# Reading side-chain swaps in a minibinder for a VapC toxin

The target is a type II toxin-antitoxin system VapC family toxin from Salinibacter: MNALFVDAQFWIARFHPGDQWHDRAREVEATVEGRPMVTSEAVLVEFLNFFSTFRPAIRREAAHVAAEVHEASAIDVVESSSQLFWQAHRLYRQRLDKTYSMVDCMSMVIMRDRDIQEVLTNDDHFAQEGFTILLGDDNLE

The starting design is an 85-residue minibinder: RRSAARLFRRFARRFNLLFKDEELWERYSRRERRRMERILDRYDEALADADDDDDLDDADDAFFEALEDFLNDFRRRNGLRPRRR

Backbone model:
């Protein structure tokens, strides 16, 4: 069974009930139940940063999610490293005509290195690099 | 490998309760705000006293039960149907 990469947009959409993609994230999560999941510390940093301006109880729960994701046997969290940073930095410089974030570039490097083709996100940047996004529009191929 | 479905369901439910509390905060009476602050204080105490993962899980369970009960009480005050646990 092929692994999925999980982007910050998915983590946020799945847990924030006010996110416009919340219901779609729930639907898609059900369709991929049982598949191995890969994410990264950089993605979890984005997740935590998103919740940084919320009330303390919500911030505390976001921290619990990040810790549980990092400890879960079903989810592989790729650790940050200088090697990953500089590989992603090279991609960032090679795509100056795109609006890729550094975290996008790190995720793309991880996906390439692990031969992962599918990502739980609505971010079209991954599709621009030839990956399959799972929270895209209804016209899935 | 085990699916992540249990993790998603548990935290999605907890986030729903927390976000409802946040949405309603400005509508709480002064008494309701004090009650919620006491619930949060008890949670902080239980977390500080926890010695292992079972204690942390128990603290979370007690907190989210109290939060759900509080929100149901708030809904009754406003003539709304309580949510199921």
């Amino acid at each position: 069974m092929n692994a999925l990469f999980v982007d910050a947009q998915f983590w946020i959409a799945r847990f924030h009930p006010g996110d416009q993609w919340h219901d779609r994230a729930r639907e898609v999560e059900a369709t991929v139940e049982g598949r191995p999941m890969v994410t990264s510390e950089a993605v979890l940093v984005e997740f935590l940063n998103f919740f940084s301006t919320f009330r303390p109880a919500i911030r505390r729960e976001a921290a619990h999610v990040a810790a549980e994701v990092h400890e879960a046997s079903a989810i592989d969290v790729v650790e940050s490293s200088s090697q990953l940073f500089w590989q992603a930095h090279r991609l960032y410089r090679q795509r100056l005509d795109k609006t890729y974030s550094m975290v996008d570039c790190m995720s793309m490097v991880i996906m390439r290195d692990r031969d992962i083709q599918e990502v739980l996100t609505n971010d079209d940047h991954f599709a621009q690099e030839g990956f399959t996004i799972l929270l895209g529009d209804d016209n899935l191929e | 490998r085990r699916s992540a479905a249990r993790l998603f369901r548990r935290f999605a439910r907890r986030f729903n309760l927390l976000f409802k509390d946040e949405e309603l905060w400005e509508r709480y009476s002064r008494r309701e705000r004090r009650r919620m602050e006491r619930i949060l204080d008890r949670y902080d105490e239980a977390l500080a006293d926890a010695d292992d993962d079972d204690d942390l899980d128990d603290a979370d369970d007690a907190f989210f039960e109290a939060l759900e009960d509080f929100l149901n009480d708030f809904r009754r005050r406003n003539g709304l149907r309580p949510r199921r646990r």

The site combines a hydrophobic patch, including target F15, F51, I58 and V65, with charged residues such as R55, R60, E61 and E68. The binder's first helix lies across the patch, while the following loop and second helix reach target R55 and R60.

All structures and binding outcomes here are predicted, not measured. Each variant is made from the best design so far and compared with it, and only improvements carry forward. Swap positions always refer to the binder.

## 1. Positions 1, 15 and 18

Binder R1 has no steady contact, F15 nestles among target F15, F51 and V65, and L18 touches target A57, I58 and E61. Are R to K at position 1, F to W at 15 and L to A at 18 predicted to improve binding?

No, they are a large step backward, and no reliable pose emerges. Tryptophan may crowd the pocket and alanine may leave a gap, but the effects cannot be separated.

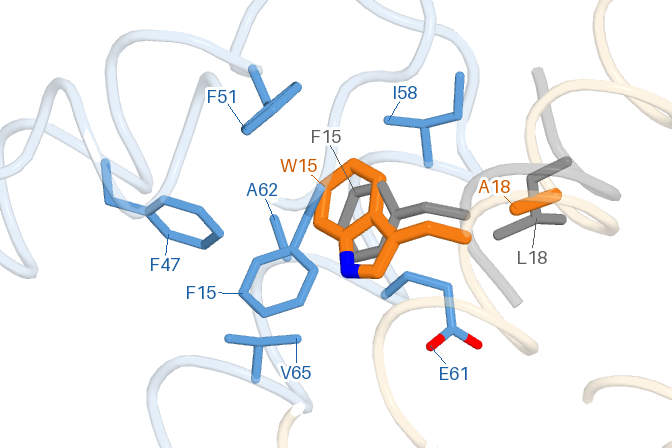
F to W at 15 and L to A at 18 near target F15, F51 and I58, with old side chains gray, new ones orange and target residues blue. Only one of the repeated predictions is pictured each time, with dashes for its possible hydrogen bonds; some don't hold up in repeat predictions, and the text doesn't count them.

## 2. Positions 12, 14 and 15

Binder A12 grazes target R14 and F15, binder R14 pairs with target E61, and binder F15 fills the pocket. With A to L at position 12, R to V at 14 and F to M at 15, does predicted binding go down?

Yes, it drops sharply, leaving no trustworthy pose. Valine cannot form the salt bridge, and leucine may be too bulky, though neither is tested alone.

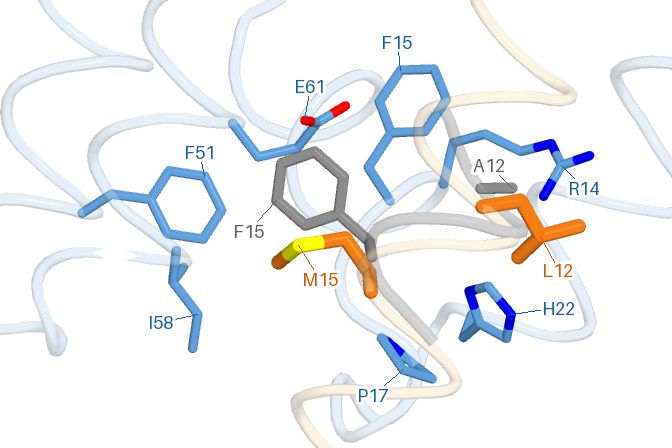
F to M at 15 and A to L at 12 near target R14, F15 and F51.

## 3. Positions 40 and 44

Binder L40 skims target R55 and A57, while D44 forms a salt bridge with target R60. Do L to Q at position 40 and D to E at 44 make a better or a worse predicted binder?

A better one, so both carry forward. Q40 hydrogen-bonds to target R60, and E44 keeps the bridge while adding a hydrogen bond to target H64. Polar partners seem to suit this edge, though either swap could be responsible.

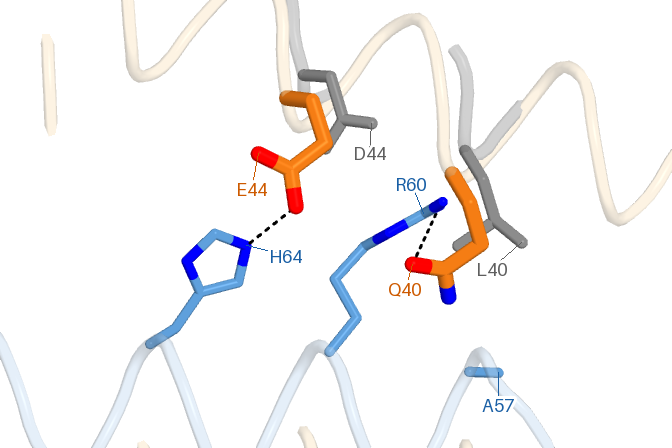
L to Q at 40 and D to E at 44 near target A57, R60 and H64, with the old binder overlaid on the new pose.

## 4. Position 22

Binder E22 rests against target F54, R55 and I58 and hydrogen-bonds to the R55 backbone. Is E to D at position 22 a predicted improvement or a regression?

An improvement, and it is kept. D22 forms a salt bridge with target R55 and still touches I58. The shorter side chain probably places its charge better against the arginine.

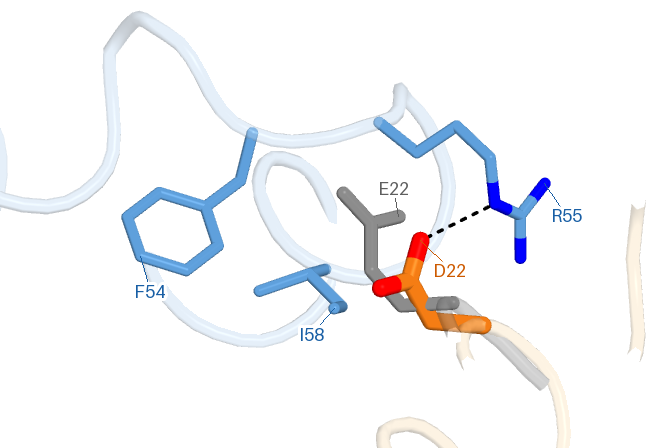
E to D at 22 near target F54, R55 and I58.

## 5. Position 40

Binder Q40 touches target A57 and hydrogen-bonds to R60. Would Q to G at position 40 be expected to compromise the binder's hold?

Yes, severely. G40 makes no lasting contact with the target. Removing the side chain forfeits its interactions, and glycine's flexibility may also loosen the second helix.

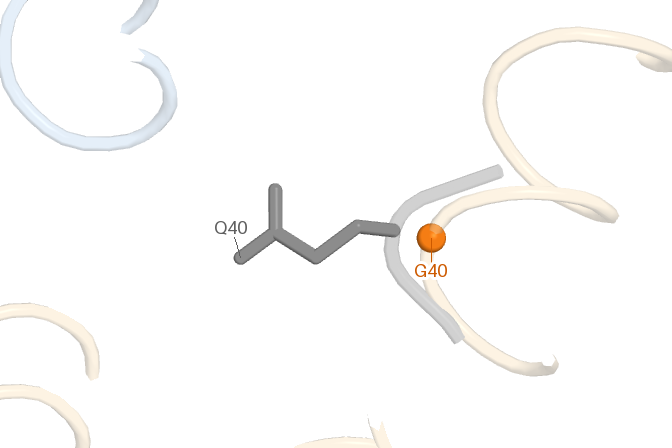
Q to G at 40, with the old binder overlaid on the new pose.

## 6. Position 44

Binder E44 bridges to target R60 and hydrogen-bonds to H64. Is E to D at position 44 predicted to help, hurt or be neutral?

It helps, so aspartate returns. D44 keeps both bonds, and binder D41 gains a salt bridge to target R60, although binder R10 loses its bridge to target E68. The shorter acid may let two carboxylates share the arginine. This also points to Q40 as the useful swap in variant 3.

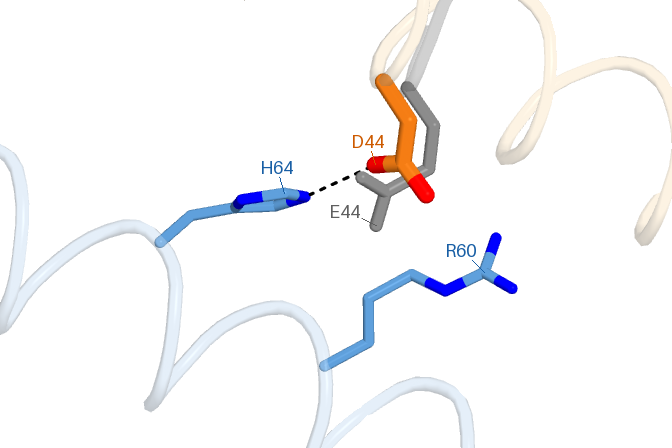
E to D at 44 near target R60 and H64.

## 7. Position 40

Binder Q40 now lies against target A57 and R60. Is Q to L at position 40 predicted to improve on the best design so far?

No, it is a step backward. L40 touches both residues and makes a backbone hydrogen bond to target R60, so the contacts alone explain little. Glutamine's amide may simply suit these charged surroundings better.

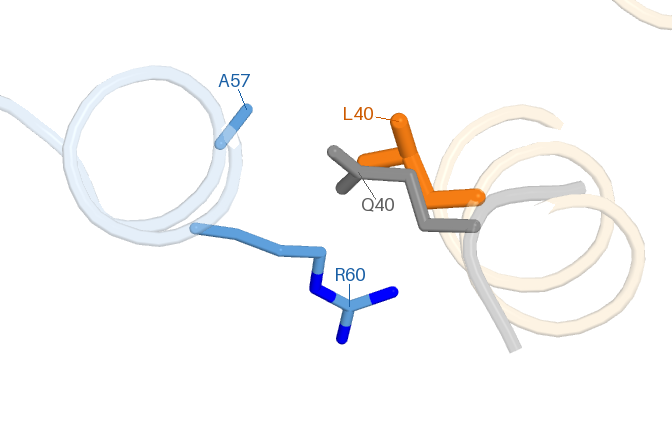
Q to L at 40 near target A57 and R60.

## 8. Positions 12 and 15

Binder A12 touches target F15, and binder F15 contacts target F15, F47, F51, E61, A62 and V65. With A to E at position 12 and F to M at 15, does modelled binding go down?

Yes, it falls steeply. E12 gains salt bridges to target R14 and R26 and a hydrogen bond to H22, but M15 no longer reaches target F47, F51 or V65. The new polar bonds may come at the cost of seating the helix in the pocket.

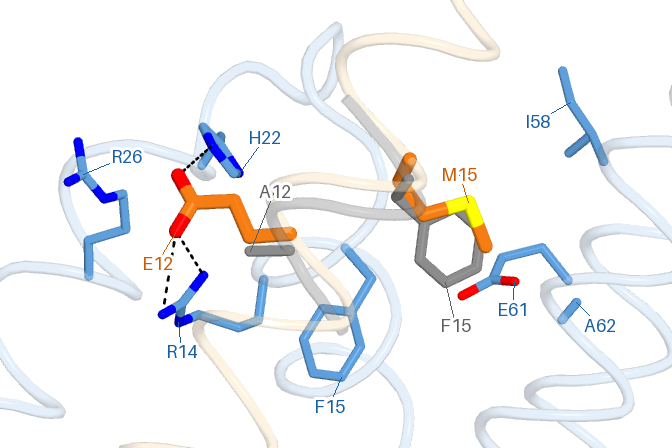
F to M at 15 and A to E at 12 near target R14, F15, H22 and R26.

## 9. Position 11

Binder F11 sits against target F15, V65, E68 and V69. Does F to M at position 11 give a better or a worse predicted binder?

A better binder, and the swap stays. M11 touches the same residues, so the contacts do not account for the gain. A flexible chain may fit this surface more comfortably than a rigid ring.

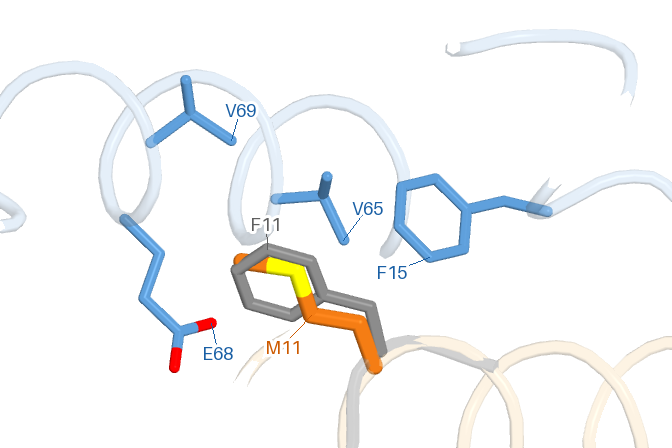
F to M at 11 near target F15, V65, E68 and V69.

## 10. Positions 7 and 15

Binder L7 touches target E68, and binder F15 occupies the hydrophobic pocket. Are L to M at position 7 and F to M at 15 a predicted improvement or a regression?

Neither; the variant performs on par and is not kept. M7 adds target A72, while M15 keeps target F51 but loses F47 and V65. Methionine appears tolerable at 15, which casts suspicion on its companion swaps in variants 2 and 8.

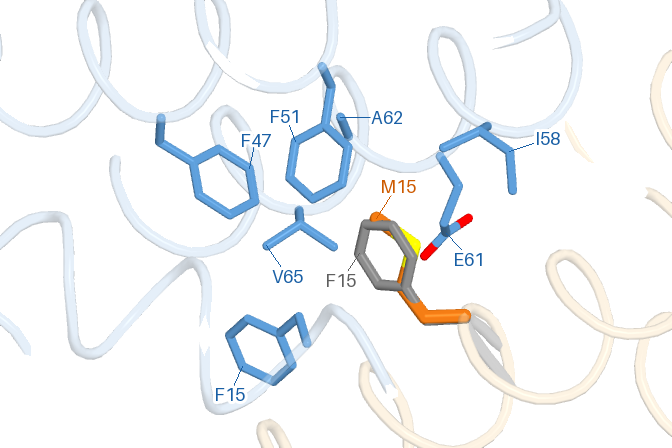
F to M at 15 near target F15, F47, F51 and V65.

## 11. Position 15

Binder F15 is surrounded mostly by nonpolar target side chains, including F47, F51 and V65. Would F to Y at position 15 be expected to weaken the hold?

Yes, greatly, and no dependable pose is found. Tyrosine adds only a hydroxyl, so the pocket probably lacks either room or a hydrogen-bonding partner for it.

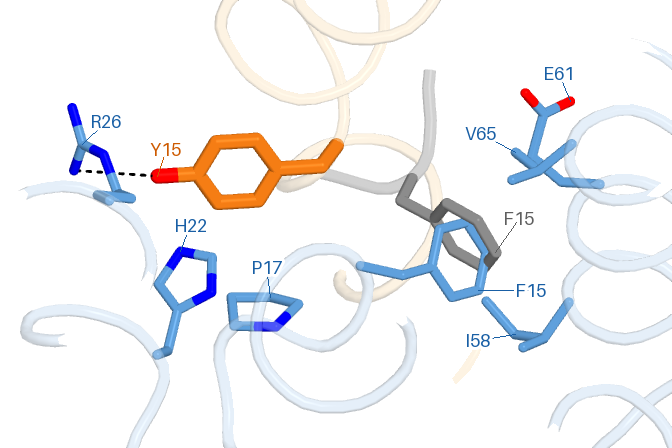
F to Y at 15 near target F15, I58, E61 and V65.

## 12. Positions 22 and 47

Binder D22 pairs with target R55, and L47 leans on target H64. Are D to R at position 22 and L to F at 47 predicted to help, hurt or be neutral?

They hurt badly. R22 only brushes target F54 and R55, while F47 touches target H64 and E68. Replacing a salt bridge with two like charges is the likelier cause, though the ring may contribute.

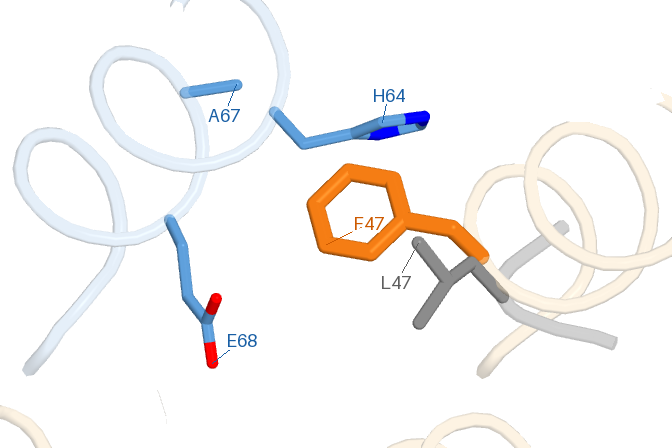
L to F at 47 near target H64, A67 and E68.

## 13. Positions 4, 15 and 25

Binder A4 hardly reaches target M37 and A74, binder F15 sits in the pocket, and W25 lies on target R55. Are A to R at position 4, F to M at 15 and W to Y at 25 a predicted improvement?

Yes, and all three carry forward. R4 hydrogen-bonds to the backbone of target V32, E33 and R35 and rests on M37 and A74. M15 stays in the pocket, Y25 stays on target R55, and binder L18 and M36 pick up target A57. Arginine's grip on the backbone is a plausible source of the gain, but it is not isolated.

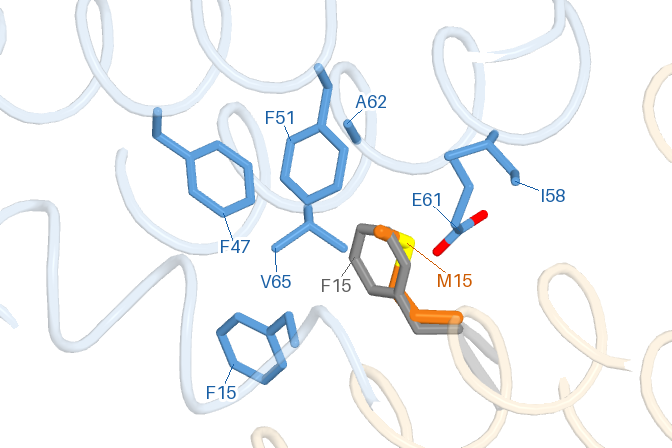
F to M at 15 near target F15, F51, E61 and A62.

## 14. Positions 16, 44 and 75

Binder N16 grazes target P17, D44 bridges to target R60, and R75 has no stable contact. With N to D at position 16, D to E at 44 and R to N at 75, does predicted binding go down?

Yes, it drops. The swapped positions keep the same contacts, but binder L18 and M36 lose target A57, and L18 loses a backbone hydrogen bond to target R55. The result agrees with the preference for aspartate in variant 6, although the other swaps may matter.

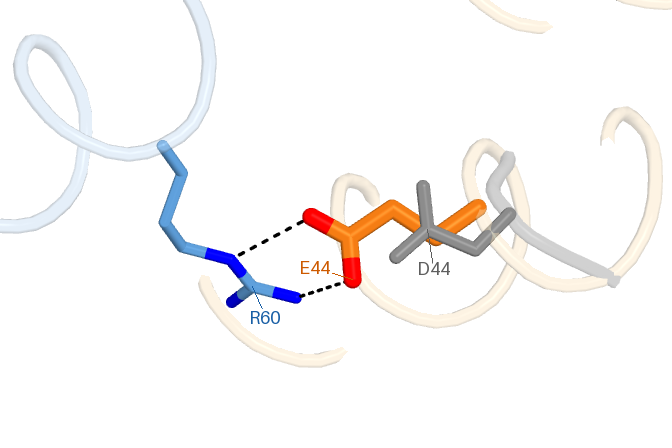
D to E at 44 near target R60.

## 15. Position 36

Binder M36 rests on target A57. Does M to L at position 36 make a better or a worse predicted binder?

A much worse one. L36 still touches target A57, and the contacts offer no explanation. Branched leucine may fit less well than slender methionine, either against the target or within the binder.

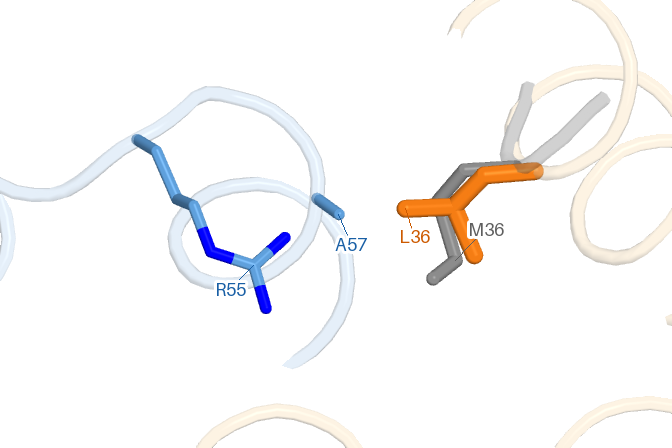
M to L at 36 near target R55 and A57.

## 16. Positions 4 and 59

Binder R4 bonds to the backbone of target V32, E33 and R35, while A59 makes no steady contact. Are R to M at position 4 and A to I at 59 a predicted improvement or a regression?

A regression. M4 lies against target M37, A74 and I75 but loses the hydrogen bonds, and I59 remains out of contact. This supports a role for arginine's hydrogen-bond donors, though isoleucine could be disturbing the binder's fold.

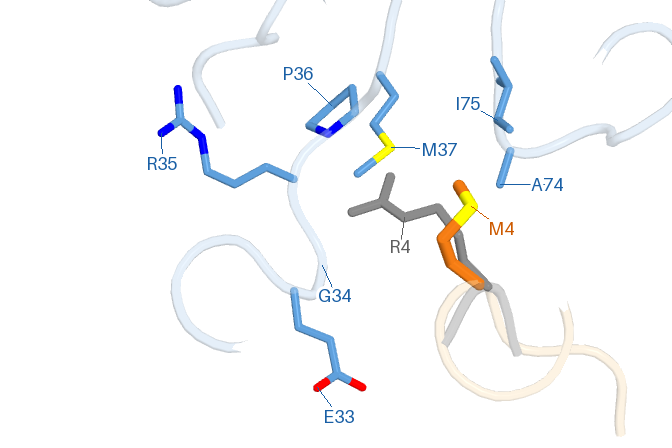
R to M at 4 near target E33, R35, M37 and A74.

## 17. Position 18

Binder L18 touches target A57 and E61 and makes a backbone hydrogen bond to R55. Would L to F at position 18 be expected to compromise the hold?

Yes, substantially. F18 keeps target A57 and E61 but loses the hydrogen bond, and binder M36 and Q40 lose interactions with target A57. The larger ring probably nudges this part of the interface apart.

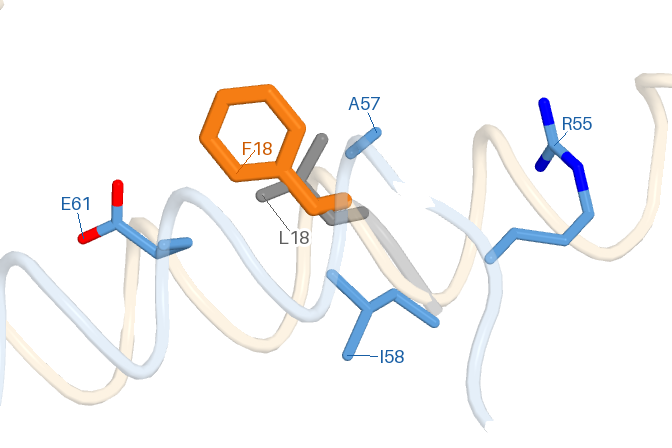
L to F at 18 near target R55, A57, I58 and E61.

## What this target wants from a binder

The best design overall is variant 13: RRSRARLFRRMARRMNLLFKDDELYERYSRRERRRMERIQDRYDEALADADDDDDLDDADDAFFEALEDFLNDFRRRNGLRPRRR

It carries R4, M11, M15, D22, Y25 and Q40 as its changes from the start. It is predicted to bind far better than the starting design, with a confidently modelled interface.

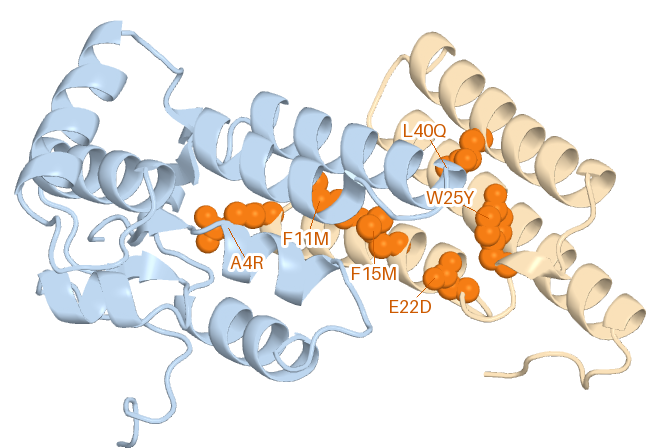
The whole final complex, with the target pale blue, the binder pale orange and side chains that differ from the start as orange spheres.

The predictions favor a snug hydrophobic face on the binder's first helix: methionine at 11, phenylalanine or methionine at 15, and leucine at 18. Binder F8 and F19 also pack extensively, though neither is varied. Methionine at 36 is preferred over leucine beside target A57.

Around that core, the predictions favor matched polar groups. Short acids at 22 and 44 meet target R55 and R60, and glutamine at 40 bonds beside A57 and R60. With less direct evidence, arginine suits position 4, against the target's backbone, and position 14, opposite target E61 and E68.

The predictions argue against tyrosine at 15, phenylalanine at 18, and glycine or leucine at 40. Tryptophan at 15, larger residues at 12 and a positive charge at 22 also look unfavorable, though they appear only alongside other swaps.